Student: The target is a bacterial cytokinin riboside 5'-monophosphate phosphoribohydrolase: MSNLKSRRERSKNHSIIEDLKGDQSWRIFRIISEFTEGFDELSGLPDAISIFGSARLNREHPYYLQTVELAEALSKHDFAIISGGGPGIMEAANKGAHLQNQTSVGLNIELPTEQKANPYQSISLNFRYFFVRKVMFVRYSMGYVCMPGGFGTLDEFFEALTLMQTHKVYPIPLVLFGSAFWTGLIEWMKTRMVADGTISAAEMDLITITDDVDEVVNIMTKHRIWKNKQRKAT

The starting minibinder is: MTDKEKIELIKKLYEESKKLFKEYKEEYKNPERLKLFDKVEEIQKRMYKNAKKGINLDGALFSFFLIITHLKIVLS

Folding the sequences together gives this model.
């Protein structure tokens, strides 16, 4: 099998297998291993709320403090808290759960410029692959809260919105917290997307905007009751 | 499938995965890859222990099936 002709024939017959044994095979196995670890570590998770927001806001920022308060309130109502595990608003979300001795999940991402895991996580998972991390957010959250944030916050917001719009996921509450921050986006979506017909007006009903921590807690607890009733009915 | 049937299937998948991991490690000697395999095997061991108690049966079935399917393709 060492002569060139024999090696060429083996190569032709095993091309798919060689792809699976090389760098692509290793990548696929890493992906499977991240799913496996996520399903294992998160398997006993109580009903959980994901909180998204800016990685950049410091611990004294009003939105940081509001996020701690919100996460504490949800934790007192027996929700686990999930964040992206990084600094800023993600840290505030985990801190609020930690202060209430509630399950505090960080879904950390490996970045070239290093995002450090915040110190308030009771479950800490590390992902190389964004899409595996995104599956964990979707699978283990029964509601989303988006605090003020940047592109990463919008990424998670629009992914959830798209999945609900296309009926790819079970409908969940999607809350934008901080009307001063979010009103411009909502008005732009109405005056452009709805007005130009790229989305329907009814699809805006998937989104709730609020400044009231108690309203968020009410939304999430009502949804939990509804979800539990659906499980019994099926 | 009943929980009892799921547990029996998980047991079969777990034993098959252990065999396939052994075969893979004998062929592939990259230290970084072997470290990940050891981690995954430890997770599977924990998932199987929990499955015998009726915990996370669907997670174990899904994960073990994916692992076995992938390893069979690589080793064939």

Tutor: Every structure and binding outcome we discuss is computed, not measured.

Student: Binder G59, in helix 3, makes no steady target contact. Would G to N at position 59 make predicted binding worse or better?

Tutor: Worse. The mutant has no reliable bound position. Perhaps a side chain crowds this spot, but the contacts don't say.

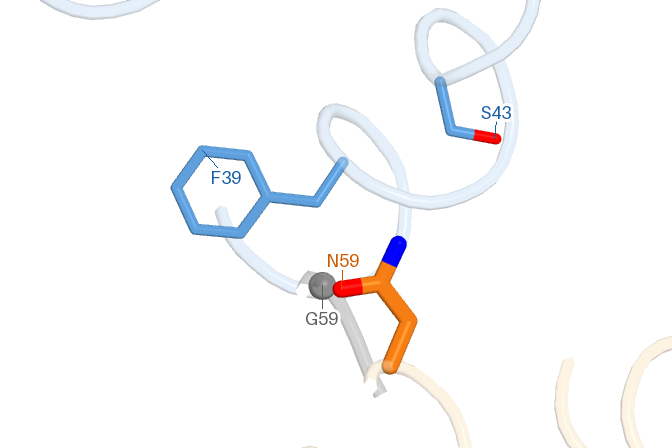
G to N at position 59 near target F39 and S43, with the old residue gray, the new orange and the target blue. Each close-up shows one of several predicted models, with close polar atoms joined by dashes; the discussion ignores those that don't recur across predictions.

Student: Binder E32, in helix 2, forms a salt bridge with target R30. Does E to W at position 32 outperform the parent, our best design so far?

Tutor: No, it is predicted to underperform badly, with no convincing placement. The lost charge or the bulky ring could be responsible.

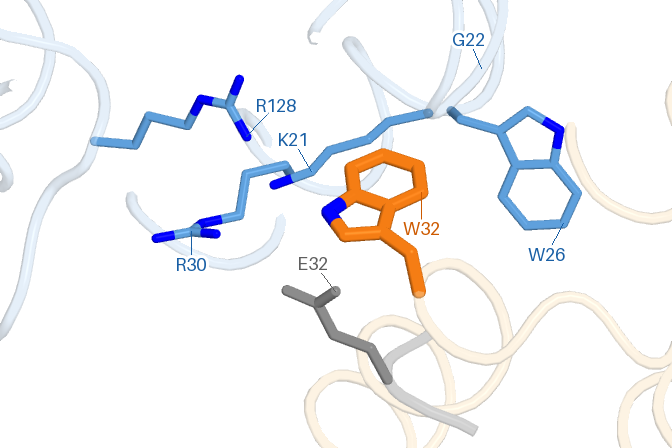
E to W at position 32, with target W26 and R30.

Student: Binder L66, in helix 3, rests against target I32. Tell me what L to E at position 66 does to predicted affinity.

Tutor: Lowers it. E66 still meets I32, and binder I67 and V74 gain contacts, but binder H70 loses a hydrogen bond to target S25. A charge probably suits this greasy neighbor poorly.

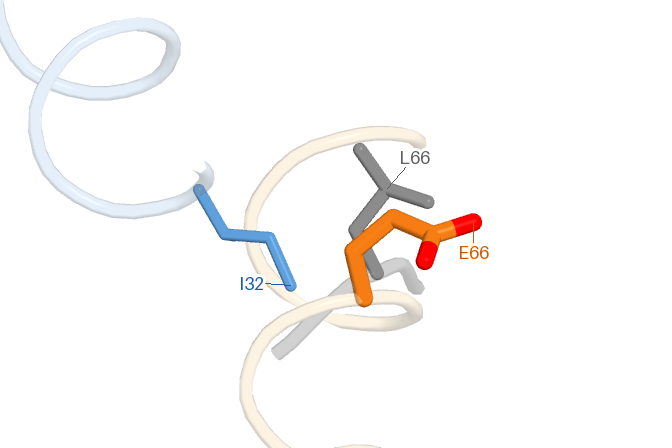
L to E at position 66, with target I32.

Student: Binder I43, in helix 2, lies against target T36, E37 and D40. Would I to V at position 43 hurt or help?

Tutor: It makes predicted binding far worse, leaving the complex uncertain. Valine is one carbon smaller and may fail to span those residues.

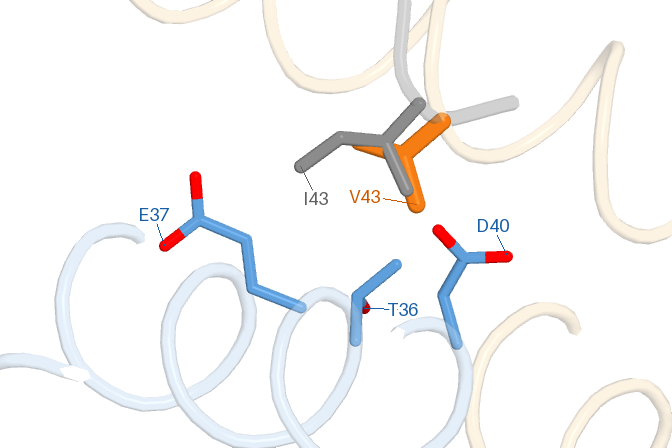
I to V at position 43, with target T36, E37 and D40.

Student: Binder L36 nestles among target W26, F29 and R30. Does L to N at position 36 beat the parent?

Tutor: No, it is predicted to fall far behind, without a dependable binding mode. A polar amide is likely a poor partner for those aromatic rings.

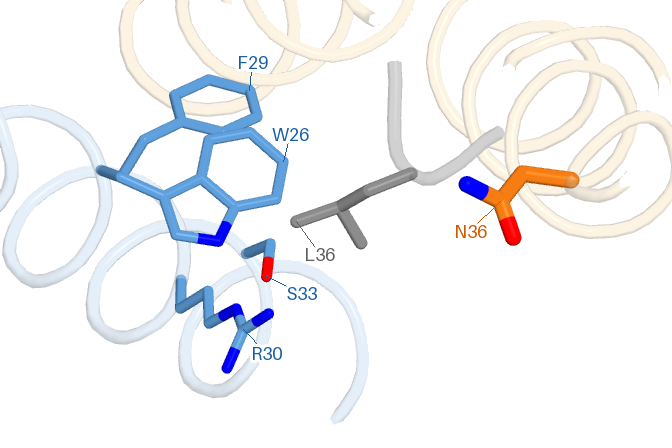
L to N at position 36, overlaid on the parent's pose, with target W26, F29 and R30.

Student: Binder K39 pairs its charge with target E37. What does K to L at position 39 do to affinity?

Tutor: Lowers it sharply in the prediction, and the placement becomes unreliable. Leucine cannot form the salt bridge, which suggests that pairing matters.

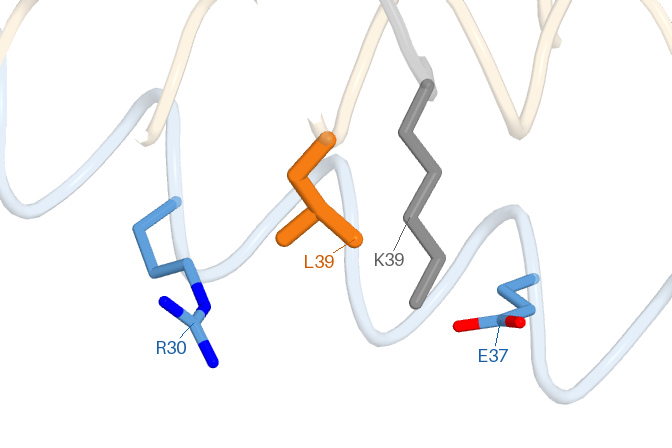
K to L at position 39, with target R30 and E37.

Student: Binder M47 leans on target D40. Would M to K at position 47 be worse or better?

Tutor: Far worse, by prediction, with no trustworthy complex. Lysine beside an aspartate sounds attractive, but this spot may need methionine's uncharged packing.

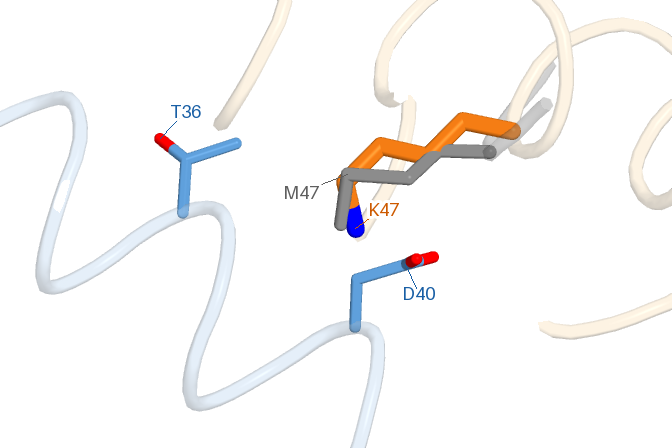
M to K at position 47, with target T36 and D40.

Student: Binder F37, in helix 2, touches target F29. Does F to L at position 37 outperform the parent?

Tutor: No, they are predicted to perform alike, so the parent stays. L37 also touches F29, suggesting that an aromatic ring is unnecessary here.

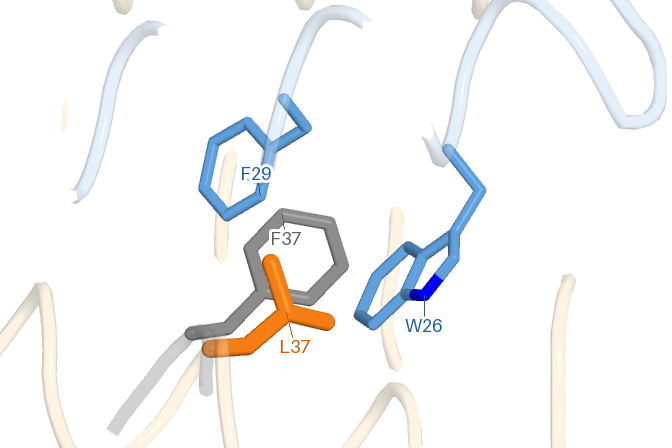
F to L at position 37, with target W26 and F29.

Student: Binder R46 forms salt bridges with target D40 and E41, and binder F62 contacts target F39. What do R to F at position 46 and F to Y at position 62 together do to affinity?

Tutor: They lower predicted affinity greatly, and no clear pose emerges. Losing the salt bridges is a plausible cause, but the added hydroxyl could contribute.

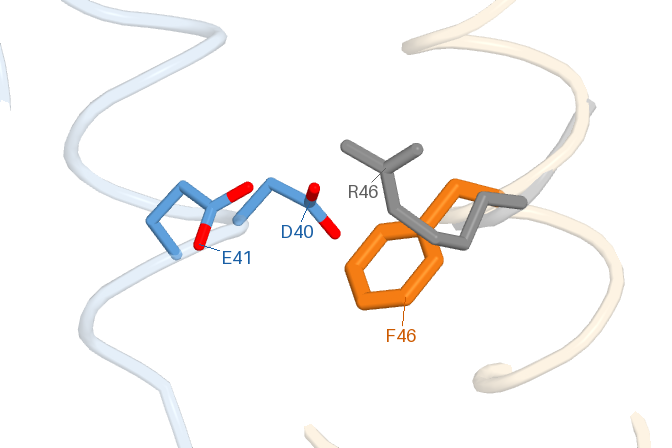
R to F at position 46, overlaid on the parent's pose, with target D40 and E41.

Student: Back to binder L66, beside target I32. Would L to F at position 66 weaken or strengthen binding?

Tutor: Weaken it, the prediction says, although F66 keeps the I32 contact. With both glutamate and phenylalanine falling short, leucine's shape seems to matter alongside its greasiness.

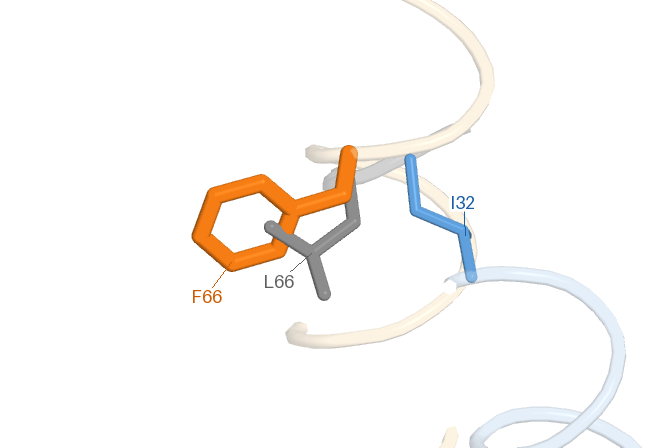
L to F at position 66, with target I32.

Student: Binder R33 lies against target W26, and binder L36 against W26, F29 and R30. Does combining R to F at position 33 with L to Y at position 36 beat the parent?

Tutor: No, it is predicted to underperform severely and finds no convincing fit. The rings may crowd this patch, though neither mutation can be blamed individually.

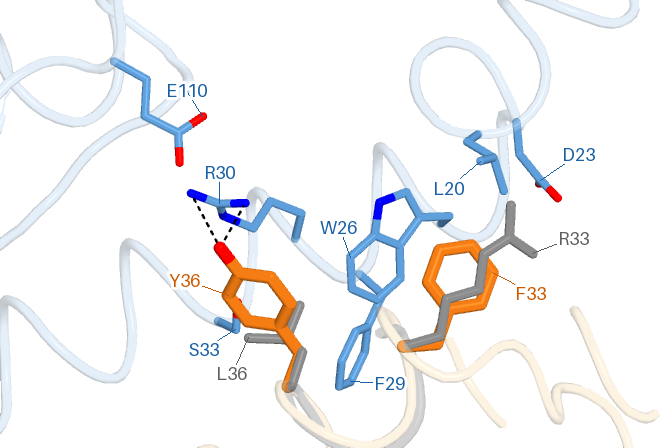
R to F at position 33 and L to Y at position 36, with target W26, F29 and R30.

Student: Returning to binder F37, against target F29, what does F to V at position 37 do to predicted affinity?

Tutor: Raises it greatly, so this mutant becomes the parent. V37 touches both W26 and F29. Since leucine made little difference, valine's shorter, branched shape may let the helix seat better. Binder E32 loses its salt bridge to target R30, so that pairing appears dispensable.

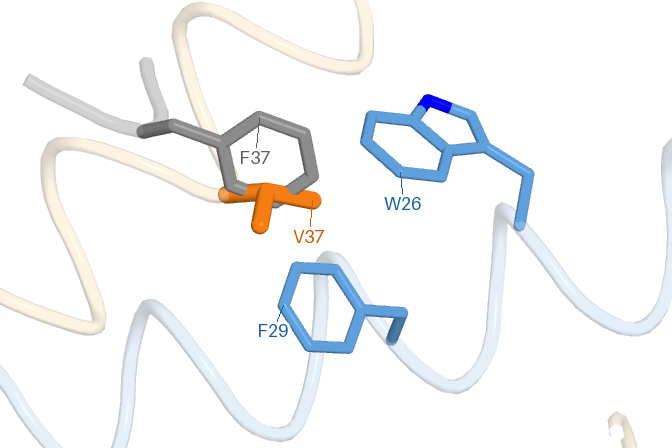
F to V at position 37, with target W26 and F29.

Student: In this parent, binder R33 touches target W26 and forms a salt bridge with D23, while binder V74 grazes target S25. Would R to L at position 33 plus V to I at position 74 be worse or better?

Tutor: Far worse, as predicted. L33 keeps W26, I74 settles against S25, and binder I67 reaches target I32. The D23 bridge disappears, a likely cost, though the mutations are not separated.

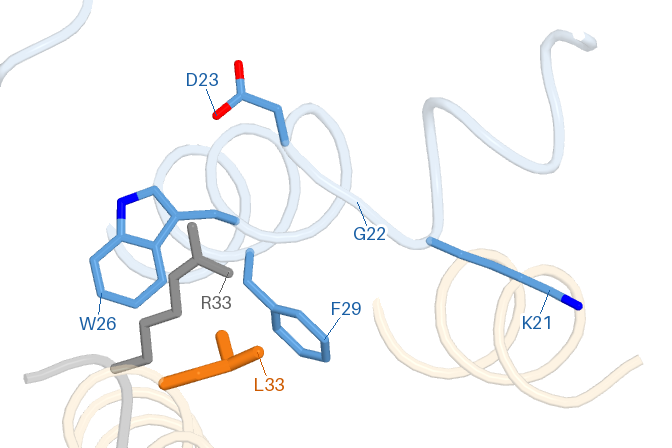
R to L at position 33, with target D23, W26 and F29.

Student: Does R to K at position 33 alone, at that same D23 and W26 site, outperform the parent?

Tutor: No, it is predicted to underperform. K33 touches W26 but misses D23, while binder E32 regains target R30. Positive charge alone seems insufficient; arginine's reach and broad tip probably matter.

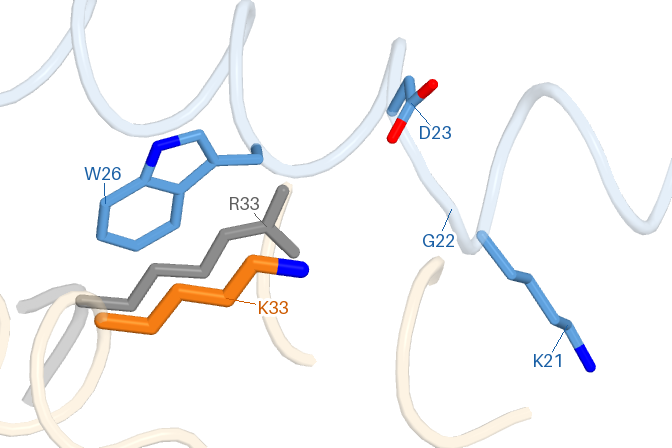
R to K at position 33, with target D23 and W26.

Student: Binder V40 contacts target F29 and S33, and binder N50 only brushes target D40. What do V to F at position 40 and N to Y at position 50 do to affinity?

Tutor: They lower it steeply in the prediction, with no reliable docking. A ring may overfill valine's space, but the tyrosine could also be at fault.

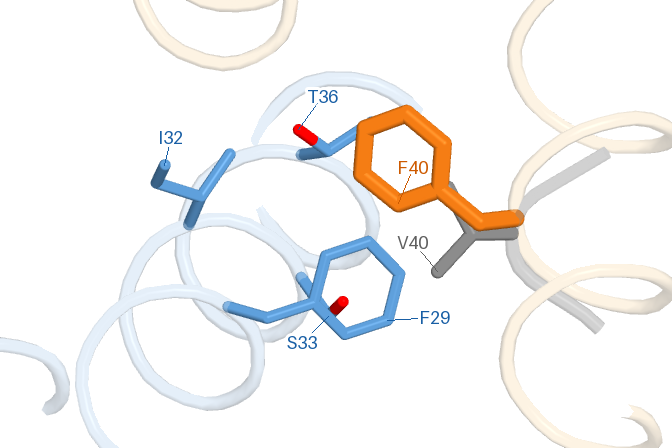
V to F at position 40, with target F29, S33 and T36.

Student: Binder E26, in helix 1, has no steady target contact, and binder M47 meets target D40. Would E to M at position 26 plus M to E at position 47 hurt or help?

Tutor: They make predicted binding far worse and the pose uncertain. Glutamate may repel D40, and lysine also fared badly here, so charge may be unwelcome. Position 26's share is unknown.

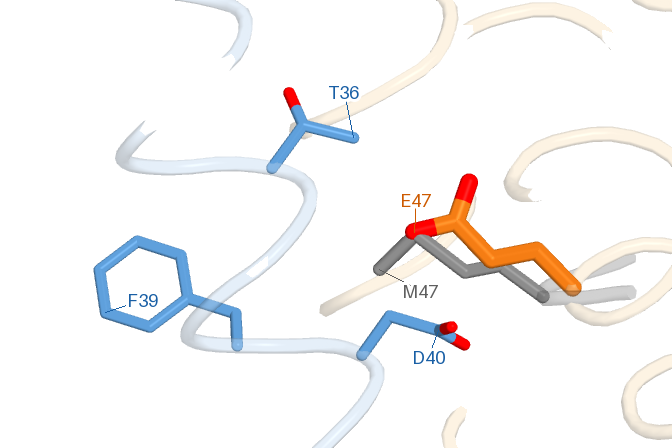
M to E at position 47, with target T36, F39 and D40.

Student: Binder N50 skims target D40. Binder H70, in helix 3, hydrogen bonds to the backbone of target S25 and touches S25, I28, F29 and I32. Does N to K at position 50 with H to F at position 70 beat the parent?

Tutor: Yes, it is predicted to outperform, and both mutations carry forward. K50 forms a salt bridge with D40 and hydrogen bonds to its backbone and to target S43. F70 keeps S25, F29 and I32 but loses I28 and the hydrogen bond. Binder F62 gains target F35. Lysine's new bonds could explain the gain, but neither mutation is tested alone.

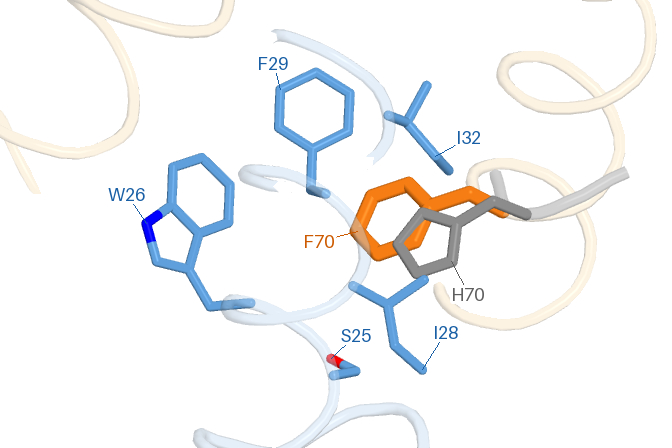
H to F at position 70, with target S25, I28, F29 and I32.

Student: Binder F70 now sits against target S25, F29 and I32. Tell me what F to W at position 70 does to predicted affinity.

Tutor: Raises it, and the mutation is kept. W70 holds those contacts, adds target W26 and I28, and hydrogen bonds with S25, including its backbone. Tryptophan probably combines broad hydrophobic coverage with a ring NH that phenylalanine lacks.

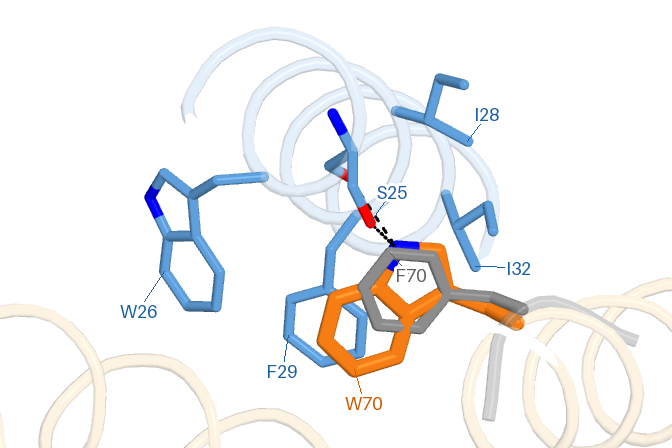
F to W at position 70, with target S25, W26, I28, F29 and I32.

Student: Which design comes out best?

Tutor: That last mutant, carrying V37, K50 and W70. It is predicted to bind far better than the start, with a confidently modelled interface. Its sequence is: MTDKEKIELIKKLYEESKKLFKEYKEEYKNPERLKLVDKVEEIQKRMYKKAKKGINLDGALFSFFLIITWLKIVLS

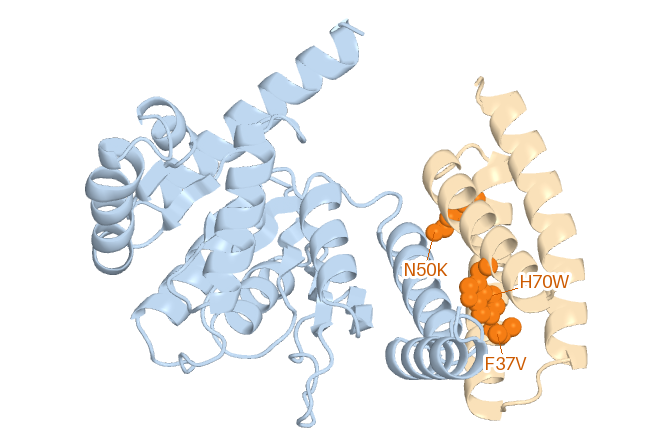
The final complex, with the target pale blue, the binder pale orange and the mutated side chains as orange spheres.

Student: What does this target want from a binder?

Tutor: The predictions favor closely fitted hydrophobic side chains along the target helix bearing W26, F29 and I32: binder L36, compact V37, V40 and L66, with W70 adding both a broad ring and hydrogen bonding to target S25. Farther along, they favor keeping binder I43 and M47 near target D40, and F62 against target F39.

Around this core they favor positive side chains facing the target's acids: binder R33 for D23, K39 for E37, R46 for D40 and E41, and K50 for D40. They disfavor removing those charges, putting polar or charged groups at binder positions 36, 47 or 66, shortening I43, and replacing G59 with asparagine. Added rings at 32 and 66 also fare poorly, as do those at 33, 36 and 40, though these last appear only in paired mutations.